# Lecture Notes: Designing an Antibody Fv against a Response Regulatory Domain

The target is a response regulatory domain-containing protein from Actinomycetes.

Target sequence: MKDATELIKALTGLAWPLMAGVALWRLFPLIKEIVRSRGFTIKVGEAELSVQEVSESLIRTTADLQGRLASVRAPAATRVLDSVLWVDDRPENNATEVAQLRALGVEVTLAKSTDEALRALARPNRPFDAVISDMSRWERTRPNRTAGLDLIRELRAQDDPIPVFIFATARALALREEITNAGGTGVVGSSTELFQLLRGVGEFPTQRA

The binder is an antibody Fv, with residues numbered sequentially along each chain as shown.

Starting binder: VH: QVQLVQSGAEVKKPGASVKVSCKASGYTFTTHSLHWVRQAPGQGLEYMGWIRPQSGKTNYAQKFQGRVTMTRDTSISTVYMEVRRLRSDDTAVYYCATDDDDDEVWGQGTLVTVSS VL: DIVMTQSPSSLSASVGDRVTITCRASQNISRYLHWYQHEPGKAPKLLIYAAAFLEGGVTSRFSGSGSGTDFTLTISTLQPEDFATYYCLQSRSYPQTFGGGTKVDIK

Predicted complex (target, then binder):
């Protein structure tokens, strides 16, 4: 008798993820055709900027799906993730993720360097809930291969516990232990993993029940 | 470039409420929080709280919890701050402020006088 | 709330003097301490943020120092336009709190 009850609860817990997965599977051919017919390019991995003709409705739909996937098996959050600082010397690389966060009601502030990020975080009237940073940046006309670590180390030296997520290539994933030891909150290489980690900071504003 | 323009001075009786508006012009309304600060005559500055215009998320200083409500209308780039159950010690100039990436921008202030 | 204690509450000084204003936090606020100038009839103006960074457009006569609980604003060579009340503000812990202010009267 108990085994049947536990099975029903487990199946109920999987209902939303399975429905979301089926919906995405059924919609993928249609989404692919719309994307191809609109004359824009999306590049996975080394992201190519400019989903140039993606409709606002398609952005909103994919943002909602991204938020729902991020909530799968996540613990209930007690706060809202409302504002993030995104640090990347080429912010165009993250245009899709930024658009999806904004469609979820998250305010995104962009900074192109460690110095810009630290100045934004230091100002008295700019509250942020989390920081997203690439690992390597061009700064002061030179490559800085540890820019993300430098940011984390500077914040932790000031006893600032703000969550910092490194969103980067497989190379940065190889440095996960060093990033964690410096006080980084997480390291991810895909937008799905990023949204899952951000959901750990708080609920997205448009998905609050 | 960014400007904050507040509503005009108001005179209220104790027990009433007041709603002060702060209208942003320029590029930054939905990207930065708006903060409210007041100064009573002969007193120092007092922080009241903030609102994020995009989400409507608010945070109030404990002294004002339960008496202050901040709202926004993104269609007209305006934030509202309402103080209920006014007392004579709520007589003050009320300021809104925001951070425009490089500079802090402040409204001109709104004098609210609470007298019987 | 974090209590910010400024001293002195007022001072009188001559043009050309070096003026020092202090601010003490009731707990460690790292470098999240900011200085504002407030002239009667005007909105407050940010001078120094994060203890020592000079806000754009602010004269280099103003400087800040400190970390943790004790902070200092210095006006190196007082000018007639520096007549105002100065406030510290902490942003380490919500809600942000102002100090009580220091009124600077120019003799």
């Amino acid at each position: 008798m108990k085994d049947a009850t536990e099975l029903i609860k487990a199946l109920t817990g999987l209902a939303w993820p399975l429905m979301a997965g089926v919906a995405l599977w059924r919609l993928f051919p249609l989404i692919k055709e719309i994307v191809r017919s609109r004359g824009f390019t999306i590049k996975v991995g080394e992201a190519e900027l400019s989903v140039q003709e993606v409709s606002e409705s398609l952005i909103r739909t994919t943002a909602d799906l991204q938020g729902r996937l991020a909530s799968v098996r996540a613990p209930a959050a007690t706060r809202v993730l409302d504002s993030v600082l995104w640090v990347d010397d080429r912010p165009e690389n993250n245009a899709t993720e930024v658009a999806q966060l904004r469609a979820l009601g998250v305010e995104v502030t962009l900074a192109k360097s460690t110095d810009e990020a630290l100045r934004a975080l230091a100002r008295p009237n700019r509250p942020f809930d989390a920081v997203i940073s690439d690992m390597s940046r061009w700064e002061r006309t030179r490559p800085n291969r540890t820019a993300g670590l430098d940011l984390i180390r500077e914040l932790r030296a000031q006893d600032d516990p703000i969550p910092v997520f490194i969103f980067a290539t497989a190379r940065a994933l190889a440095l996960r232990e060093e990033i964690t030891n410096a006080g980084g909150t997480g390291v991810v290489g895909s937008s799905t993993e990023l949204f899952q980690l951000l959901r750990g900071v708080g609920e997205f504003p448009t998905q609050r029940a | 470039q960014v400007q904050l323009v507040q509503s005009g001075a108001e005179v209220k009786k104790p027990g009433a409420s007041v709603k002060v508006s702060c209208k942003a012009s320029g590029y930054t309304f939905t990207t930065h929080s708006l903060h409210w600060v007041r100064q009573a005559p002969g007193q120092g500055l007092e922080y009241m709280g903030w609102i994020r215009p995009q989400s409507g998320k608010t945070n109030y200083a404990q002294k004002f919890q339960g008496r202050v409500t901040m709202t926004r209308d993104t269609s007209i780039s305006t934030v509202y701050m309402e103080v209920r159950r006014l007392r004579s010690d709520d007589t003050a100039v009320y300021y809104c402020a925001t951070d425009d990436d490089d500079d802090e921008v402040w409204g001109q202030g709104t004098l609210v006088t609470v007298s019987s | 709330d974090i209590v910010m204690t400024q001293s002195p509450s007022s001072l009188s000084a001559s043009v050309g003097d070096r003026v020092t204003i202090t601010c003490r936090a009731s707990q460690n606020i790292s470098r999240y301490l900011h200085w504002y100038q407030h002239e009667p009839g005007k909105a407050p103006k940010l001078l120094i943020y994060a203890a020592a960074f000079l806000e754009g457009g602010v004269t280099s006569r103003f400087s800040g120092s400190g970390s943790g609980t004790d902070f200092t604003l210095t006006i190196s060579t007082l000018q007639p336009e520096d007549f105002a009340t100065y406030y510290c503000l902490q942003s380490r812990s919500y809600p942000q709190t102002f100090g009580g202010g220091t009124k600077v009267d120019i003799k």

Everything below is computed, not measured: binding effects were read from modelled structures of the complex and from how favorable their interfaces looked.

## VH D99S + VL Y32H

VH Asp99, in CDR-H3, packed against target Arg123 and Arg126 and formed salt bridges with both. VL Tyr32, in CDR-L1, hydrogen-bonded to target Gln158 and Asp160 and packed on Asp160.

Given D99S + Y32H, the binder was predicted to bind the target worse, so the working design stayed as it was. Ser99 kept a hydrogen bond to Arg123 and some packing on Arg126, while His32 only grazed Asp160. A likely factor was the loss of a negative charge facing two arginines, though the two mutations were not separated.

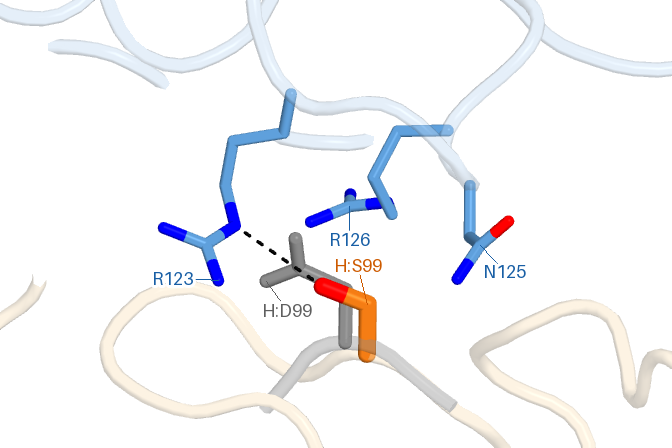
VH D99S beside target Arg123, Asn125 and Arg126, with the old side chain in gray, the new one in orange and the target residues in blue. These views use one predicted model apiece and draw its polar contacts as dashes; the text follows the consensus of the predictions, so the two can differ.

## VH R52W + VL N28H + VL Y32D

VH Arg52, in CDR-H2, packed on target Asp82 and formed a salt bridge with it. In CDR-L1, VL Asn28 lightly touched target Asp159, and Tyr32 had the Gln158 and Asp160 contacts described above.

Predicted binding after R52W + N28H + Y32D deteriorated sharply, and the working design was kept. The model of this variant was too uncertain for its new contacts to be read. Charge offers a tentative reason: tryptophan cannot pair with Asp82, and Asp32 would bring a second negative charge towards Asp160.

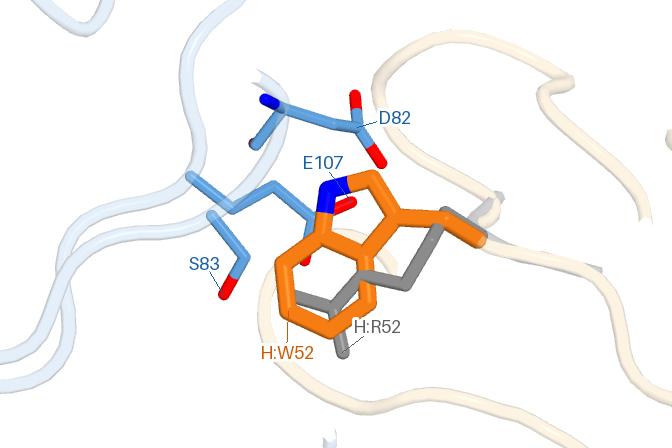
VH R52W laid onto the earlier design's pose, near target Asp82, Ser83 and Glu107.

## VH S55R + VL R92L

VH Ser55, in CDR-H2, hydrogen-bonded to target Asp82 and packed on it. VL Arg92, in CDR-L3, packed on target Asp159 and hydrogen-bonded to its backbone.

The S55R + R92L variant was assessed next, and its predicted binding was weaker than that of the working design, which was retained. Arg55 packed on target Pro205 instead, and Leu92 had no lasting contact. Leucine's side chain cannot form hydrogen bonds, which probably contributed, but VH Arg52 also lost its packing on Asp82, and the two mutations came together.

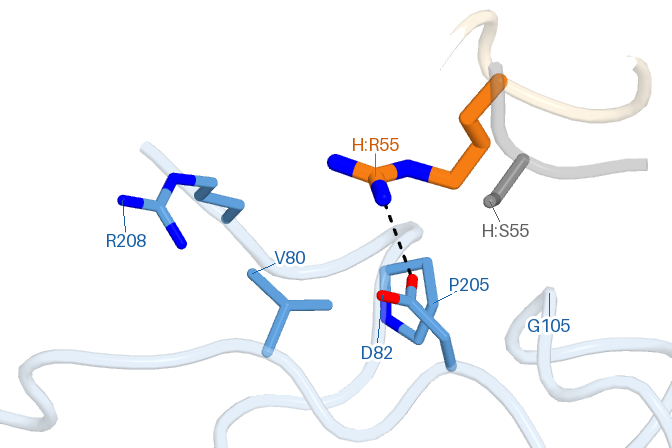
VH S55R with target Val80, Asp82, Gly105, Pro205 and Arg208.

## VH S55F + VL Y49F

VH Ser55 again started with its hydrogen bond to target Asp82. VL Tyr49, a framework residue, packed on target Arg123.

Note on S55F + Y49F: predicted binding went down, and the working design did not change. Phe55 made only a slight contact with target Arg102, while Phe49 packed on both Ala122 and Arg123. Since the light-chain packing survived, the lost polar contact at position 55 is a plausible contributor, not a proven one.

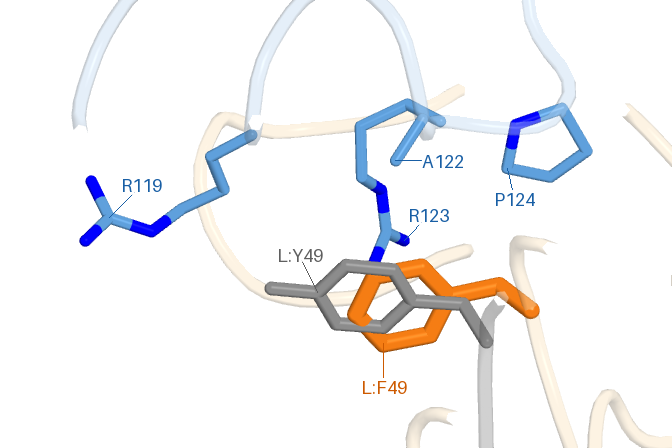
VL Y49F with target Arg119, Ala122, Arg123 and Pro124.

## VH R52K + VH K57H + VL Y32K

VH Arg52 still paired with target Asp82. VH Lys57, also in CDR-H2, hydrogen-bonded to the backbone of target Val80 and formed a salt bridge with Asp129. VL Tyr32 still contacted Gln158 and Asp160.

With R52K + K57H + Y32K in place, binding was predicted to be improved, and all three mutations were carried forward. Lys52 packed on Asp82 and Glu107 and formed a salt bridge with Glu107. His57 packed on Val80, Asp82 and Arg208 and hydrogen-bonded to Asp82. Lys32 hydrogen-bonded to the backbone of Leu121. The wider set of contacts probably outweighed the loss of VH Ser33 and Trp50 packing on Pro127, but no single mutation can take the credit.

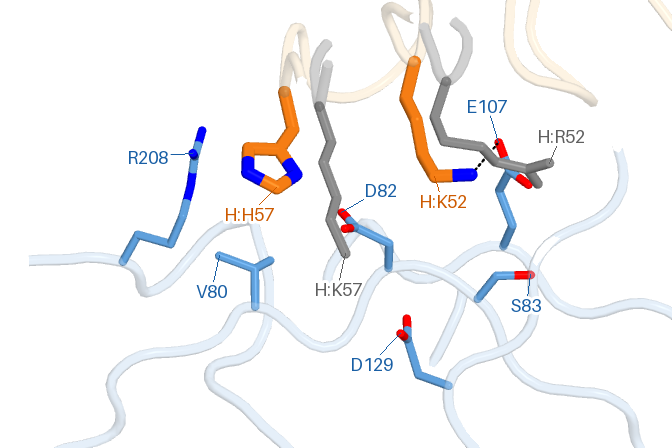
VH R52K and K57H with target Val80, Asp82, Ser83, Glu107, Asp129 and Arg208.

## VH Q54L

VH Gln54, in CDR-H2, made only slight contact with target Arg102.

Q54L was evaluated for its effect on binding to the target, and the predicted call was favorable; it joined the working design. Leu54 packed on Arg102, Gly105, Val106 and Glu107, and neighboring VH Ser55 now packed on Gly105. VH Asp99 lost its salt bridge with Arg126. As this was a single mutation, the gain belongs to it, and added nonpolar packing is the likely reason.

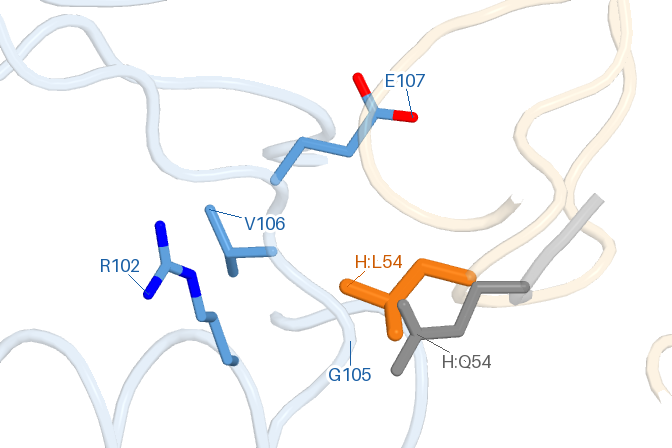
VH Q54L with target Arg102, Gly105, Val106 and Glu107.

## VH H35Y + VH S55T + VL Y49K

VH His35, in CDR-H1, packed on target Asn125 and hydrogen-bonded to its backbone. VH Ser55 now packed on Gly105 and Pro205. VL Tyr49 hydrogen-bonded to Arg119 and packed on Ala122 and Arg123.

Given H35Y + S55T + Y49K, the binder was predicted to bind worse, so the working design stood. Tyr35 still contacted Asn125, and Thr55 kept Gly105 and Pro205. Lys49, however, sat near Arg123, where two positive charges would be expected to repel. That is the clearest suspect in a combined step.

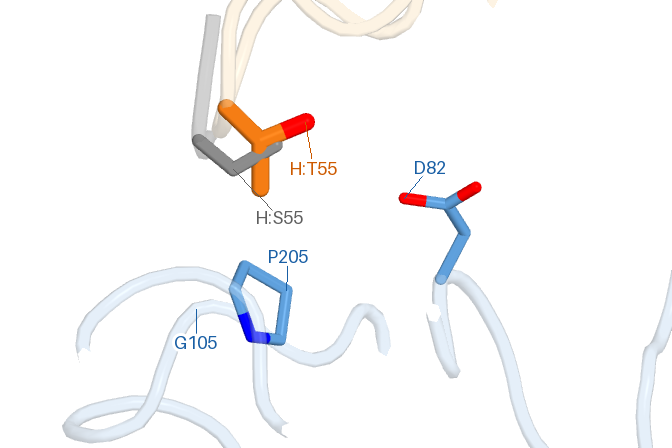
VH S55T with target Asp82, Gly105 and Pro205.

## VL Y49E

VL Tyr49 had the same contacts with target Arg119, Ala122 and Arg123.

Predicted binding after Y49E deteriorated, and the mutation was not kept. Glu49 formed a salt bridge with Arg123 but lost the hydrogen bond to Arg119 and the packing on Ala122 and Arg123. Tested alone, this change suggests that the new charge pair did not repay the lost aromatic contact.

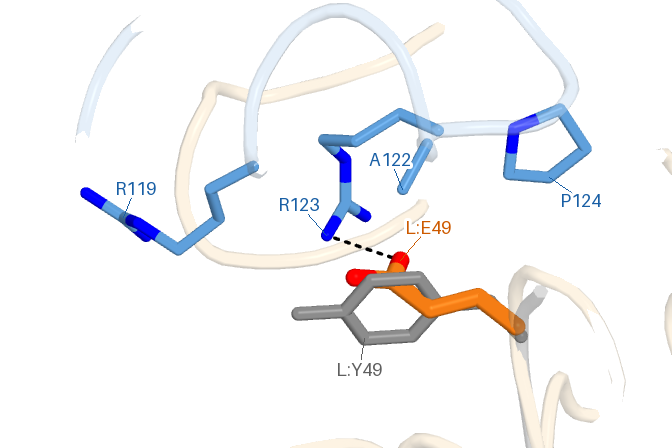
VL Y49E with target Arg119, Ala122, Arg123 and Pro124.

## VH D102L + VL N28T + VL Y49E

VH Asp102, in CDR-H3, lightly touched target Arg123. VL Asn28 had no lasting target contact, and VL Tyr49 was as before.

The D102L + N28T + Y49E variant was predicted to bind far more weakly than the working design, which was kept. Leu102 still only brushed Arg123, Thr28 touched nothing, and Glu49 again made its salt bridge with Arg123. The fall was larger than with Y49E alone. Losing the negative charge of Asp102 near an arginine may have added to it, but N28T was not separated out.

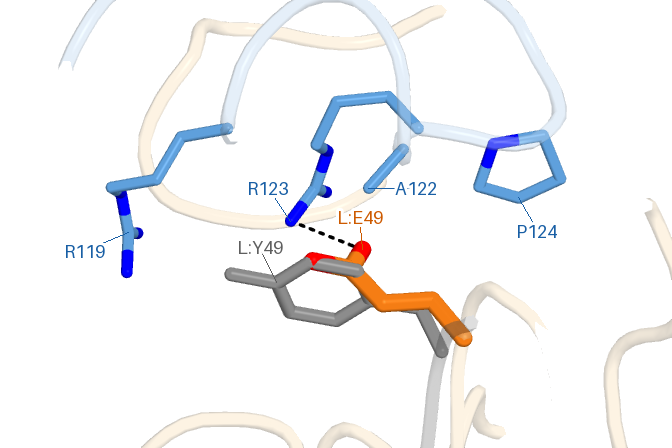
VL Y49E, here made alongside D102L and N28T, with target Arg119, Ala122, Arg123 and Pro124.

## VH T31I + VH S33T

Both residues lie in CDR-H1, and both made only slight contact with target Glu107.

Note on T31I + S33T: predicted binding stayed put, and the working design was left alone. Thr33 gained a hydrogen bond to Glu107, while Ile31 still barely reached it. Elsewhere, VH Asp102 began packing on Arg123 and VL Ser91 lost its packing on Pro124, so small gains and losses may have cancelled.

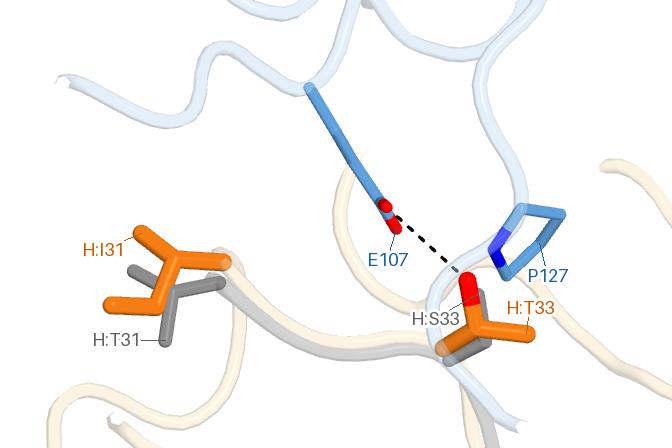
VH T31I and S33T with target Glu107 and Pro127.

## VL R31I

VL Arg31, in CDR-L1, had no lasting contact with the target.

With R31I, binding was predicted to be essentially untouched, and the mutation was not carried forward. Ile31 packed on target Gln158. A nonpolar side chain against a polar one probably offered little benefit.

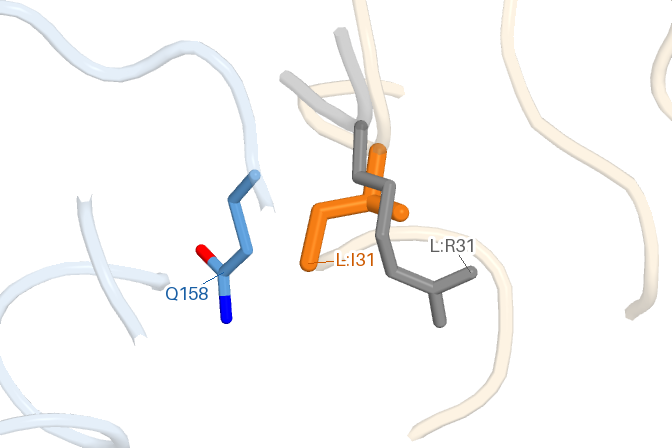
VL R31I with target Gln158.

## VH E104D + VL Y94F

VH Glu104, in CDR-H3, hydrogen-bonded to target Asn125. VL Tyr94, in CDR-L3, had no lasting target contact.

E104D + Y94F was evaluated for its effect on binding, and the predicted call was favorable; both mutations entered the working design. Asp104 only lightly touched Arg123 and Asn125, and Phe94 still made no contact. VH Asp102 now packed on Arg123, but the contacts do not really explain the improvement, nor show which mutation mattered.

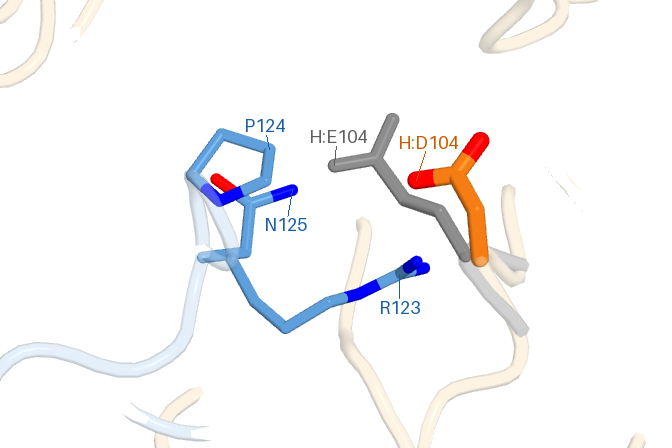
VH E104D with target Arg123, Pro124 and Asn125.

## VH K52H

VH Lys52 packed on target Asp82 and Glu107 and held its salt bridge with Glu107.

Given K52H, the binder was predicted to bind the target no differently, so lysine was retained. His52 kept the packing on both acids and hydrogen-bonded to Glu107. Preserving these polar contacts probably explains the tolerance.

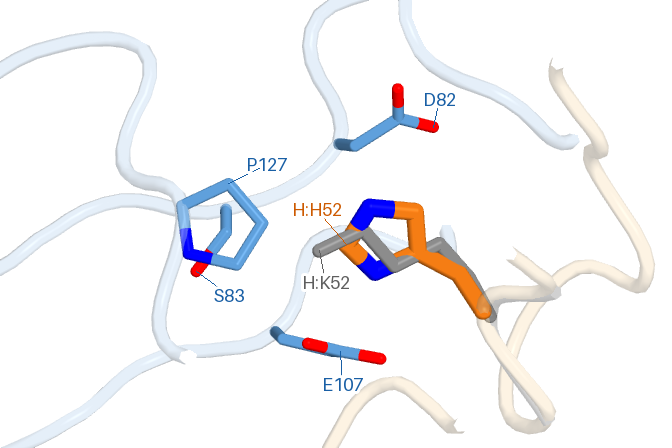
VH K52H with target Asp82, Ser83, Glu107 and Pro127.

## VH S33A + VH D99T

VH Ser33 lightly touched target Glu107, Asn125 and Pro127. VH Asp99 packed on Arg123, Asn125 and Arg126, with a salt bridge to Arg123.

Predicted binding after S33A + D99T deteriorated greatly, and the working design was kept. Ala33 barely met Glu107. Thr99 still packed on both arginines but, being uncharged, could not form the salt bridge, a likely part of the loss. Contacts in CDR-H2 also shifted, so the blame cannot be neatly assigned.

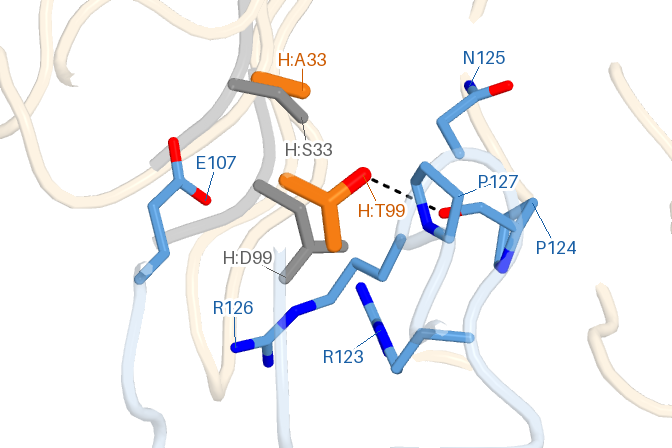
VH S33A and D99T with target Glu107, Arg123, Pro124, Asn125, Arg126 and Pro127.

## VH T30L + VH K52R + VH H57N

VH Thr30, in CDR-H1, lightly touched target Glu107. VH Lys52 was as before, and VH His57 packed on Val80, Asp82 and Arg208 and hydrogen-bonded to Asp82.

The T30L + K52R + H57N variant was predicted to bind far more weakly than the working design, so none of it was adopted. Arg52 formed salt bridges with both Asp82 and Glu107, and Asn57 hydrogen-bonded to Asp82 and Arg208. Leu30 lost contact, and Asn57 no longer packed on Val80 or Arg208. These contacts do not account for so large a fall.

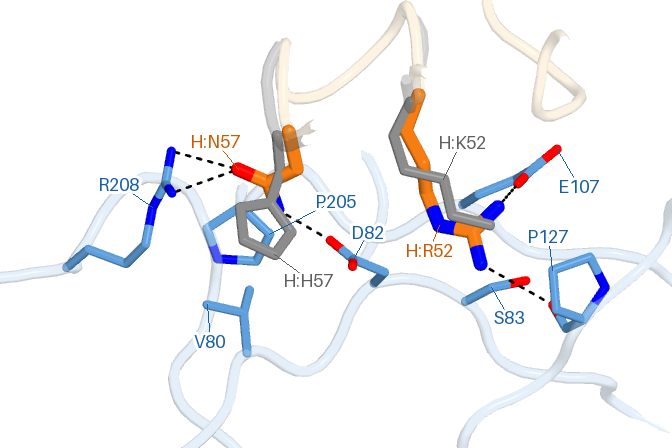
VH K52R and H57N with target Val80, Asp82, Ser83, Glu107, Pro127, Pro205 and Arg208.

## The Best Design

The best design was the one reached with E104D + Y94F. It also carried R52K, Q54L and K57H in VH and Y32K in VL, and was predicted to bind far better than the starting binder.

Final binder: VH: QVQLVQSGAEVKKPGASVKVSCKASGYTFTTHSLHWVRQAPGQGLEYMGWIKPLSGHTNYAQKFQGRVTMTRDTSISTVYMEVRRLRSDDTAVYYCATDDDDDDVWGQGTLVTVSS VL: DIVMTQSPSSLSASVGDRVTITCRASQNISRKLHWYQHEPGKAPKLLIYAAAFLEGGVTSRFSGSGSGTDFTLTISTLQPEDFATYYCLQSRSFPQTFGGGTKVDIK

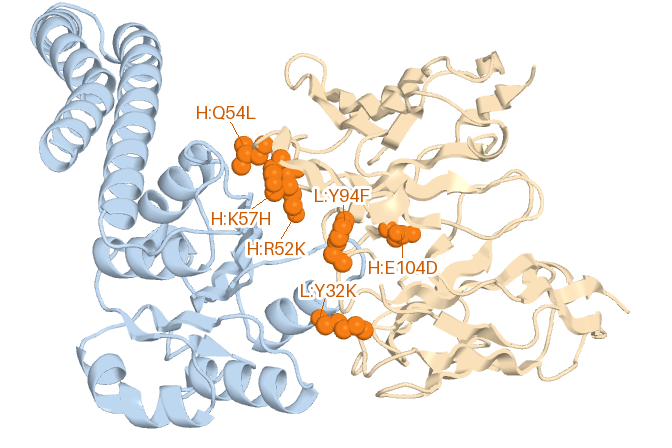
The whole final complex, with the target in pale blue, the binder in pale orange and the side chains that differ from the start as orange spheres.

## What This Target Wants from a Binder

The predictions favor a CDR-H2 that combines charge with nonpolar packing. At VH 52, lysine or histidine suits target Asp82 and Glu107; tryptophan and arginine appeared only in failing combinations. Leucine at VH 54 has the clearest support, since it was tested alone. Histidine at VH 57 fits beside Asp82, Val80 and Arg208, though it arrived with other mutations. Serine at VH 55 is best left small: arginine, phenylalanine and threonine all came with losses, never in isolation.

Around target Arg123, the predictions favor keeping the acid at VH 99. Serine and threonine there both accompanied weaker binding. Tyrosine is the safe choice at VL 49: glutamate failed alone, and phenylalanine and lysine failed in company. A salt bridge is no guarantee of a gain if it costs good packing.

At VL 32, lysine can reach the backbone of Leu121 and, in the final model, pair with Asp160. Aspartate there risks repulsion, and histidine also accompanied a loss. VH His35, near Asn125, and VL Arg92, near Asp159, are worth keeping, although their replacements were never tested alone.

Avoid removing negative charge near the target's arginines or positive charge near its acids. VH 31, VH 33 and VL 31 offered little when changed to isoleucine, threonine and isoleucine.